Side-chain changes in a minibinder against an Acidithiobacillaceae conserved domain protein

Target, a conserved domain protein from Acidithiobacillaceae: MSEFMKLYNGMLYGIRDWTRWDTFQKTLVEQADGGWYVYFVGVDFPQAPLDAVTFRKVLGAIDILLHHDHKERYLGIVYVDDFEHPQLVKIYDPNNLGASCGSSGKVVPAGWILSRIPPEPLGEFVVPEGRKRWWREIFQD

Starting minibinder, 65 residues: QPFGFFTKEERKKIEELVEKIKKLYRKKGKKVPSQEALFDVAERYLHEYVDVETALEKIEEELDQ

Co-folded model of the target and the binder:
């Protein structure tokens, strides 16, 4: 198993409220150094890490999206390997109800993965067109 | 569904999975993680898998690595 998959499947710790998310988000912004891969699962597999400016822009867009689409006080959709020195962050899309028919055993991947190490492709998944448009608009100048 | 978060029934599934993960760690002779860490593992796997049995099988596969 690759180093990426060992982290991806390893022990990850949940961010359970918005205050802890805000604190952790500041940590990520401070560590925006051109070394973060950002993988929109099913949409955009990263070929290289994002520069610091682009990483902060993507992080901000994800933050706005989560606040818009997840109204509960309990967060429970963000998981991290290490809060102070993160190498992998999984962020689940609160609205990803895609082609899953509720069938037993169906794998529903994380929406976005932020990674210090090069990720591996996780396969093909249906993602709503609105999410794909939202993603493209982040990168348009 | 109005959000992609667990219902009350799904929270009960998390609690069930937590207990089964504890038993799995004991069976394999591994130090049992804290209740809070077990909850995080259970919650995360139930985001990706719709039933406790499948989630537990995947957790066991990773522990065997």
């Amino acid at each position: 198993m690759s180093e990426f998959m060992k982290l991806y499947n390893g022990m990850l710790y949940g961010i359970r409220d918005w205050t802890r998310w805000d604190t952790f988000q500041k940590t990520l912004v401070e560590q925006a150094d051109g070394g973060w891969y950002v993988y929109f699962v099913g949409v955009d597999f990263p070929q290289a890490p994002l520069d610091a400016v682009t990483f902060r822009k993507v992080l901000g867009a994800i933050d706005i999206l989560l606040h818009h689409d997840h109204k509960e006080r309990y967060l429970g959709i963000v998981y991290v390997d290490d809060f102070e020195h993160p190498q992998l962050v999984k962020i689940y899309d609160p609205n990803n109800l895609g082609a899953s028919c509720g069938s037993s055993g169906k794998v529903v991947p994380a929406g976005w993965i932020l990674s210090r190490i090069p990720p591996e492709p996780l396969g093909e998944f249906v993602v709503p067109e609105g999410r794909k448009r939202w993603w493209r608009e982040i990168f348009q100048d | 569904q109005p959000f992609g978060f667990f219902t009350k029934e799904e929270r009960k599934k998390i609690e069930e999975l937590v207990e089964k993960i504890k038993k799995l760690y004991r069976k394999k002779g591994k130090k049992v993680p804290s209740q809070e860490a077990l909850f995080d593992v259970a919650e995360r796997y139930l985001h990706e898998y719709v039933d406790v049995e499948t989630a537990l099988e995947k957790i066991e596969e990773e522990l065997d690595q």

The site on the target consists mostly of loops. It includes the stretch from Gly10 to Arg16, a loop around Tyr74, the strand residue Tyr79 with Tyr92 nearby, and loop residues between Leu97 and Ala110. The binder lays its second helix across this surface. All structures and binding effects described here come from computational prediction, not from experiment. Each mutant is built from and compared with the reference, the best design so far.

The first mutant, F5E with E36D, is a better predicted binder than the start and becomes the reference. In the binder's N-terminal loop, Phe5 only grazes target Tyr74, whereas Glu5 rests against target Glu72. On helix 2, the shorter Asp36 gives up packing against target Arg16 but retains the salt bridge and backbone hydrogen bond to it. These contacts offer no clear reason for the gain, and neither change can be credited separately.

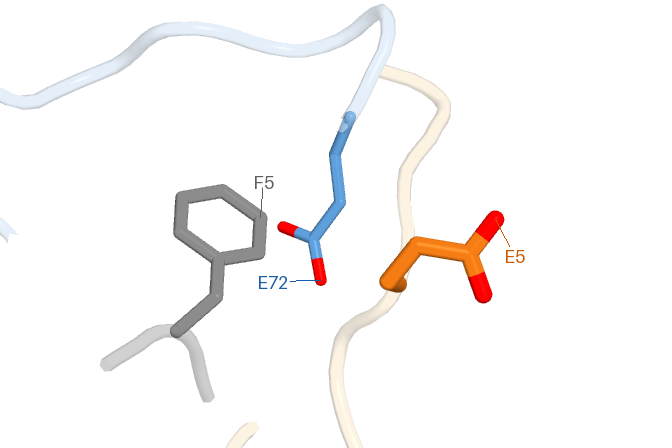
F5E beside target Glu72, with the old binder laid onto the new pose, the old side chain gray, the new one orange and the target blue. The close-ups each come from a single predicted structure, whose polar contacts are dashed; some don't hold up in repeat predictions, and the text doesn't count them.

V50G is disfavored by the calculation, so Val50 stays. This valine, in the loop after binder helix 2, has no steady target contact in the reference. Glycine brushes target Gly98 and Ala99, the pose shifts, and binder Glu43 gains packing against target Tyr79. Glycine's extra flexibility may carry a cost in this setting.

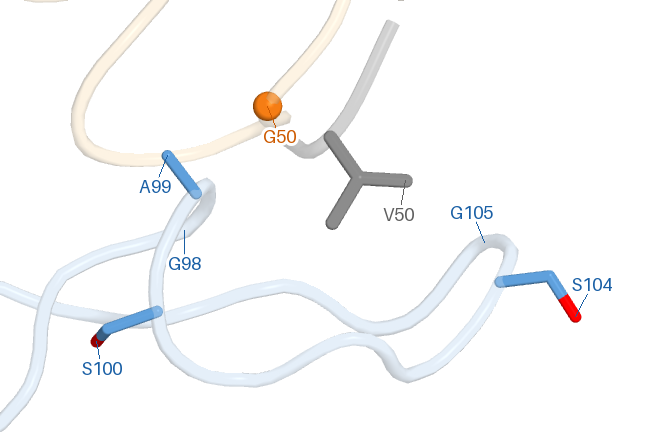
V50G with target Gly98, Ala99 and Ser104.

Together, D36A and R44Y are predicted to be strongly deleterious and are dropped. Alanine cannot reproduce the salt bridge from binder Asp36 to target Arg16. Binder Arg44, also on helix 2, hydrogen-bonds to the backbone of target Gly10 and lies against Leu12, Tyr79 and Tyr92, though close to the like charge of Lys90. A rigid tyrosine may fit that space poorly. The mutant has no reliable pose, and either change could be responsible.

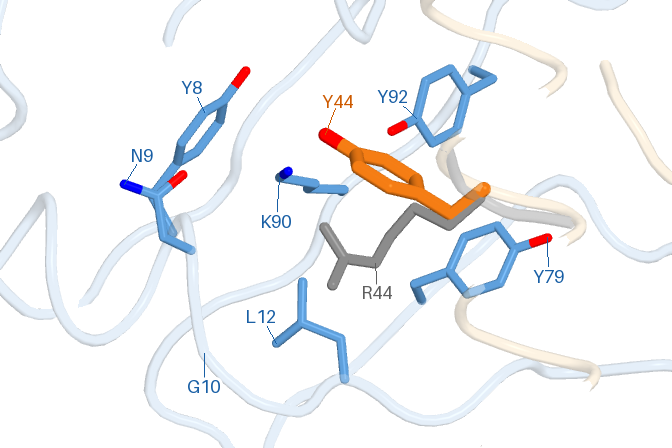
R44Y laid onto the earlier pose, among target Gly10, Leu12, Tyr79, Lys90 and Tyr92.

F6Y is predicted to boost binding and is carried forward. Either ring at this position in the binder's N-terminal loop sits against target Tyr74. Tyrosine preserves the aromatic contact and adds a hydroxyl, which might suit a partly exposed edge, but no new hydrogen bond appears to explain the improvement.

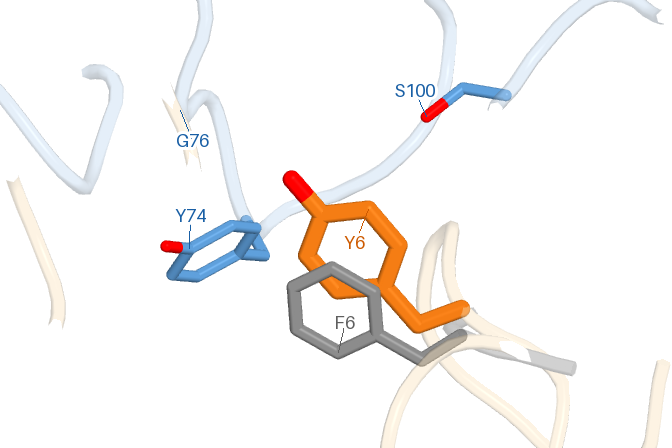
F6Y with target Tyr74, Gly76 and Ser100.

The mutant carrying G4Q and E62K is a much poorer predicted binder and is set aside. In the reference, binder Gly4 lightly touches target Glu72, and Glu62 on helix 3 leans on target Asn9. Glutamine could restrict the N-terminal loop, while lysine reverses a charge at the interface. With no dependable model of this complex, the cause remains open.

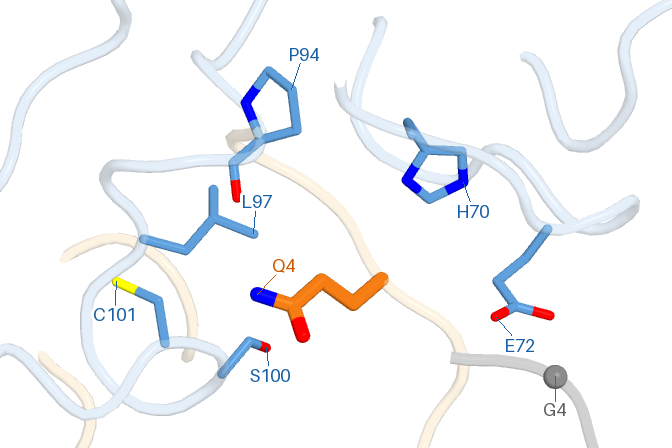
G4Q laid onto the earlier pose, near target His70, Glu72 and Leu97.

E10D with V41M is predicted to stabilize the complex, and both enter the reference. Position 10, on binder helix 1, makes no lasting target contact with either side chain. Position 41, on helix 2, meets target Met11 before and after. The longer, flexible methionine may fit that nonpolar neighbor more closely, although the pair does not isolate its effect.

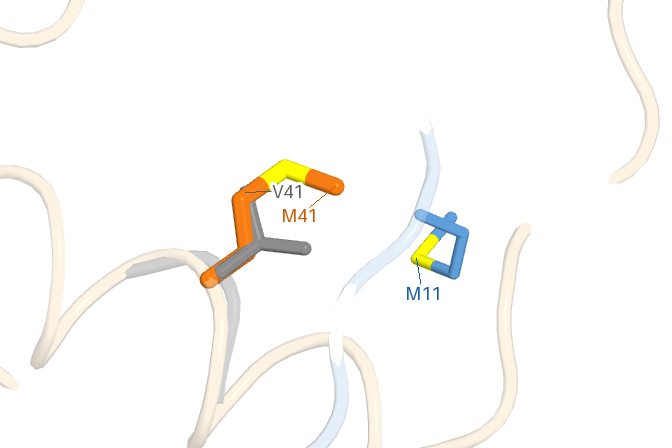
V41M next to target Met11.

L46N is predicted to diminish binding sharply and is not kept. Leu46 on binder helix 2 only skims target Gly98 and Ala99, and asparagine holds no steady contact. Elsewhere, binder Glu48 loses its packing against target Pro109, as does binder Val50 against target Ser104. Leucine may therefore support the end of the helix and the following loop, a job less suited to polar asparagine, a weak helix former.

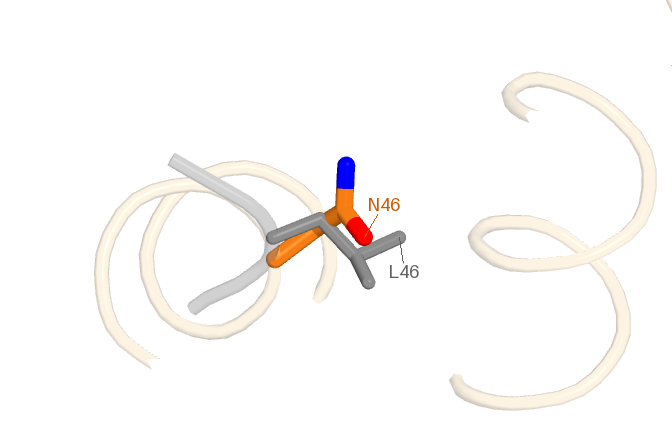
L46N, with no target residue close enough to draw.

The calculation heavily disfavors E5H combined with D40T, leaving the reference as it is. Binder Glu5 makes only a glancing contact with target Glu72 at this stage. Asp40 on helix 2 is more engaged: it packs against target Tyr13, hydrogen-bonds to the Gly14 backbone and forms a salt bridge with Arg16. Threonine lacks the charge for that bridge, a plausible cause, but the mutant cannot be placed confidently and His5 may contribute.

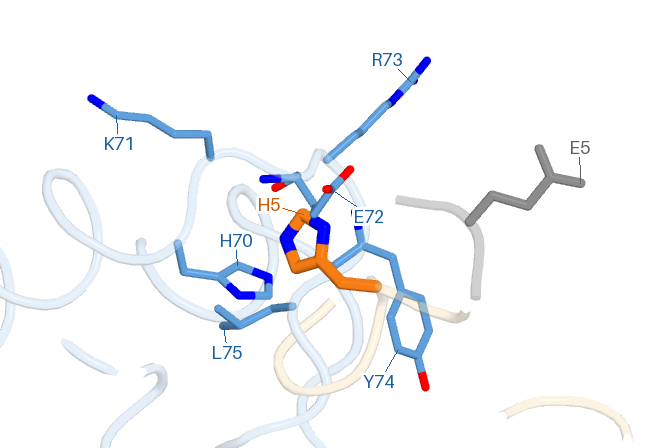
E5H laid onto the earlier pose, alongside target Glu72, Arg73 and Tyr74.

D40F alone is predicted to be highly deleterious, and Asp40 is retained. Phenylalanine can neither accept the hydrogen bond from target Gly14 nor pair with Arg16, and no credible pose emerges. The inference is that a bulky nonpolar ring cannot stand in for those polar interactions, even beside target Tyr13.

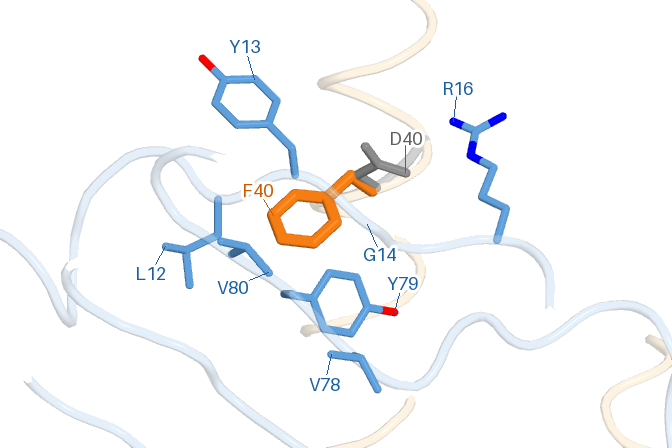
D40F laid onto the earlier pose, with target Tyr13, Gly14 and Arg16.

D36S is predicted to destabilize the complex greatly and is discarded. Binder Asp36 engages target Arg16 through both its backbone and its charge. Serine could in principle keep the backbone hydrogen bond, but not the salt bridge, and the binder's placement becomes uncertain. Since glutamate also forms the bridge, negative charge appears to be the requirement here.

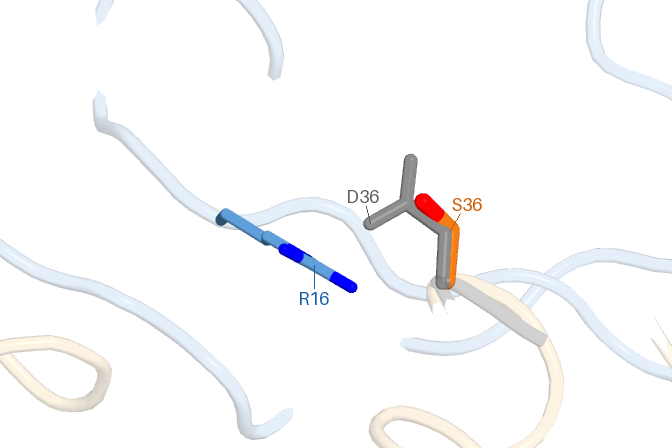
D36S laid onto the earlier pose, beside target Arg16.

Pairing D40E with E62A gives a far poorer predicted binder, so neither is adopted. Glutamate keeps the charge at binder position 40, but its extra methylene may push the carboxylate out of register with target Gly14 and Arg16. Alanine trims the side chain that meets target Asn9. The pose is unreliable, and the two effects cannot be separated.

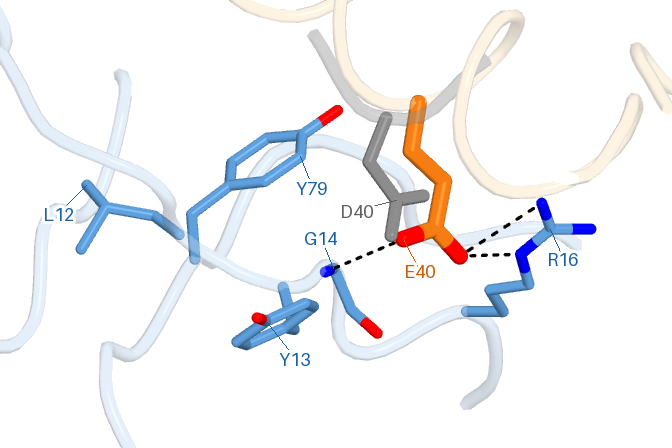
D40E with target Tyr13, Gly14 and Arg16.

E48P is strongly disfavored by the calculation and goes no further. Near the end of binder helix 2, Glu48 hydrogen-bonds to target Tyr92, nestles against Tyr92, Val108 and Pro109, and makes a backbone-to-backbone hydrogen bond with Val108. Proline has neither a carboxylate nor an amide hydrogen and tends to distort helices. Any of these could explain why no convincing pose results.

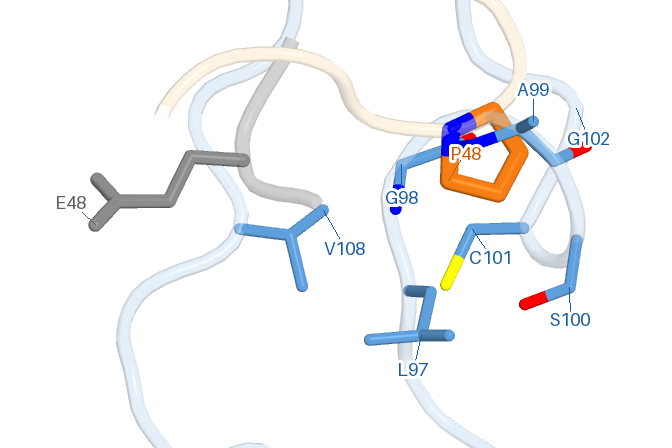
E48P laid onto the earlier pose, near target Leu97, Gly98 and Val108.

G4H plus D40H is predicted to diminish binding severely, and the reference stands. Binder Gly4 has no persistent target contact to lose, while histidine at position 40 removes the negative charge facing target Arg16. The mutant has no trustworthy pose. This agrees with the other Asp40 replacements, though an effect of His4 on the loop is not excluded.

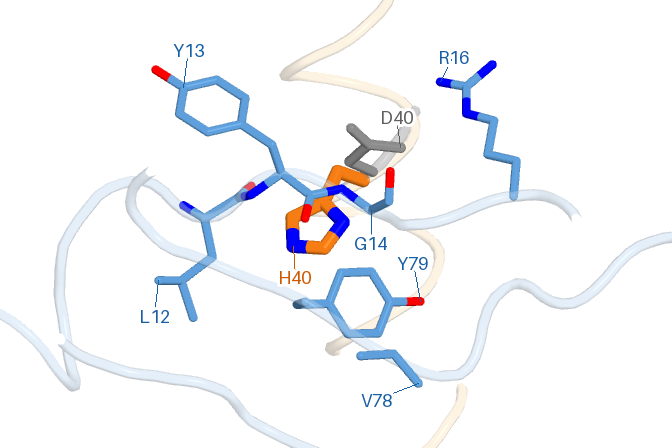
D40H laid onto the earlier pose, among target Tyr13, Gly14, Arg16 and Tyr79.

F3M is predicted to be roughly neutral, so Phe3 remains. In the binder's N-terminal loop, phenylalanine lies against target Arg73, whereas methionine finds no regular partner. That contact apparently contributes little.

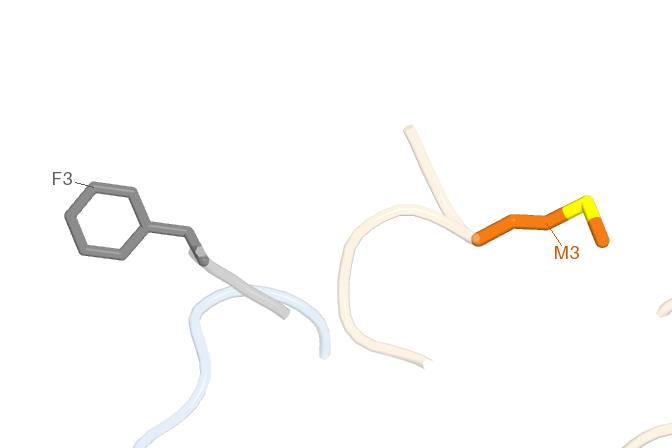
F3M, with the old binder laid onto the new pose and no target residue near enough to draw.

H47A yields a much poorer predicted binder and is rejected. From helix 2, His47 hydrogen-bonds to target Tyr79 and the Gly76 backbone, fits against Tyr79, Tyr92 and Leu97, and pairs its own backbone with that of Gly98. The alanine mutant cannot be positioned with confidence, probably because a methyl group supplies neither the ring's packing surface nor its polar nitrogens.

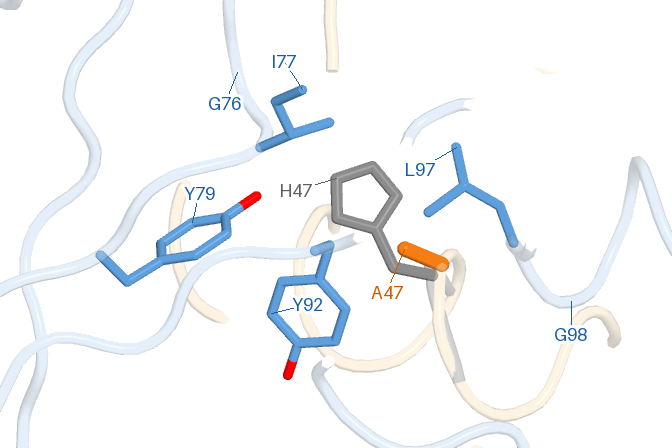
H47A laid onto the earlier pose, with target Gly76, Tyr79, Tyr92 and Leu97.

A37L together with V50G is predicted to be beneficial, and both are kept. On binder helix 2, Ala37 scarcely reaches target Met11 and Tyr13, while leucine packs against both. Binder Val50, which now rests on target Ser103 and Ser104, gives way to a glycine that just brushes Gly98 and Ala99. Because V50G alone is disfavored in an earlier background, the added hydrophobic contact is the likelier source of the gain, but A37L is not tested by itself.

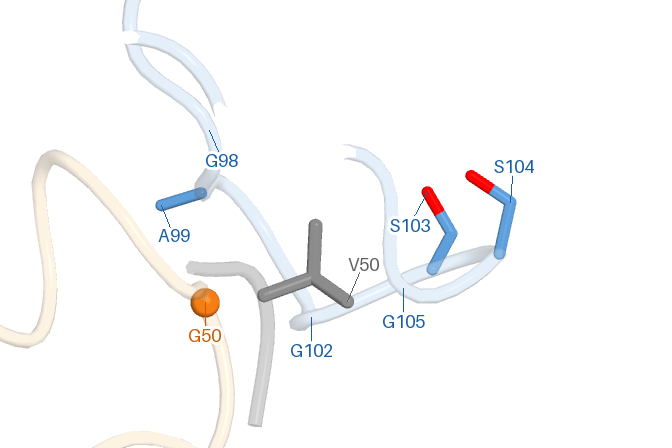
V50G with target Gly98, Ala99, Ser103 and Ser104.

D40G is predicted to destabilize the complex severely and is left out. In this reference, binder Asp40 packs against target Gly14, hydrogen-bonds to its backbone and pairs with Arg16. Glycine removes the side chain, leaving no well-defined pose. As glycine adds no bulk, crowding alone seems unable to explain this position's sensitivity.

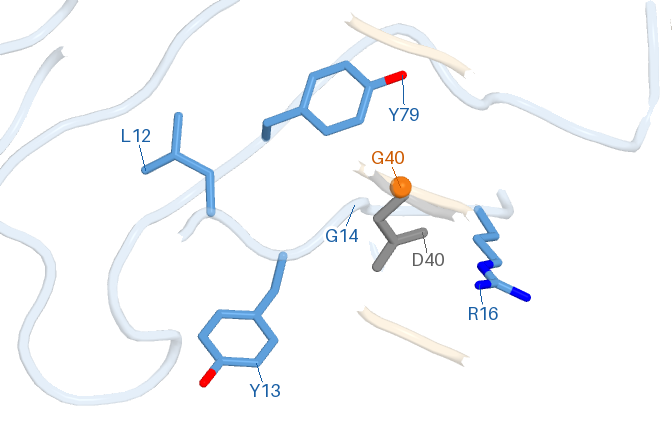
D40G laid onto the earlier pose, near target Tyr13, Gly14 and Arg16.

The best design overall carries F5E, F6Y, E10D, E36D, A37L, V41M and V50G. It is a far better predicted binder than the start, with a confidently modelled interface.

Final sequence: QPFGEYTKEDRKKIEELVEKIKKLYRKKGKKVPSQDLLFDMAERYLHEYGDVETALEKIEEELDQ

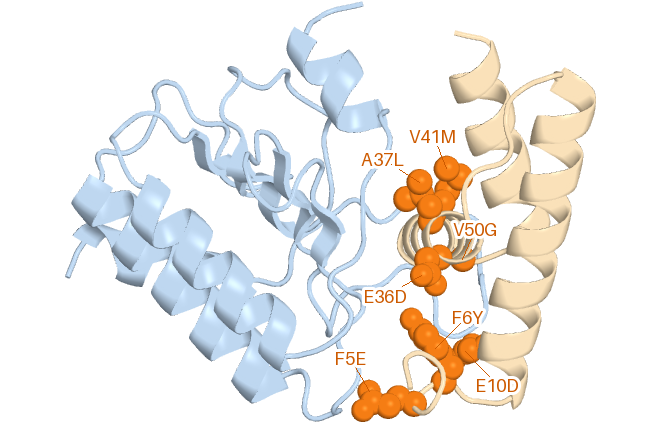
The whole final complex, with the target pale blue, the binder pale orange and side chains that differ from the start as orange spheres.

The predictions favor a binder whose second helix carries the interface. Aspartates at binder positions 36 and 40 pair with target Arg16, with Asp40 also reaching the Gly14 backbone. Binder Glu43, Arg44, His47 and Glu48 meet the target's Tyr74, Tyr79 and Tyr92 surface, which appears to suit side chains combining polar groups with packing, although only His47 and Glu48 are tested singly. The favored designs also have larger nonpolar residues at binder positions 37 and 41 against target Met11, each introduced alongside another change, and tyrosine at position 6 against target Tyr74.

The calculations argue against removing the charge at binder position 36, replacing Asp40, cutting back the His47 ring or putting proline at 48. They also disfavor asparagine in place of Leu46, a residue that seems to support the interface while making little direct contact.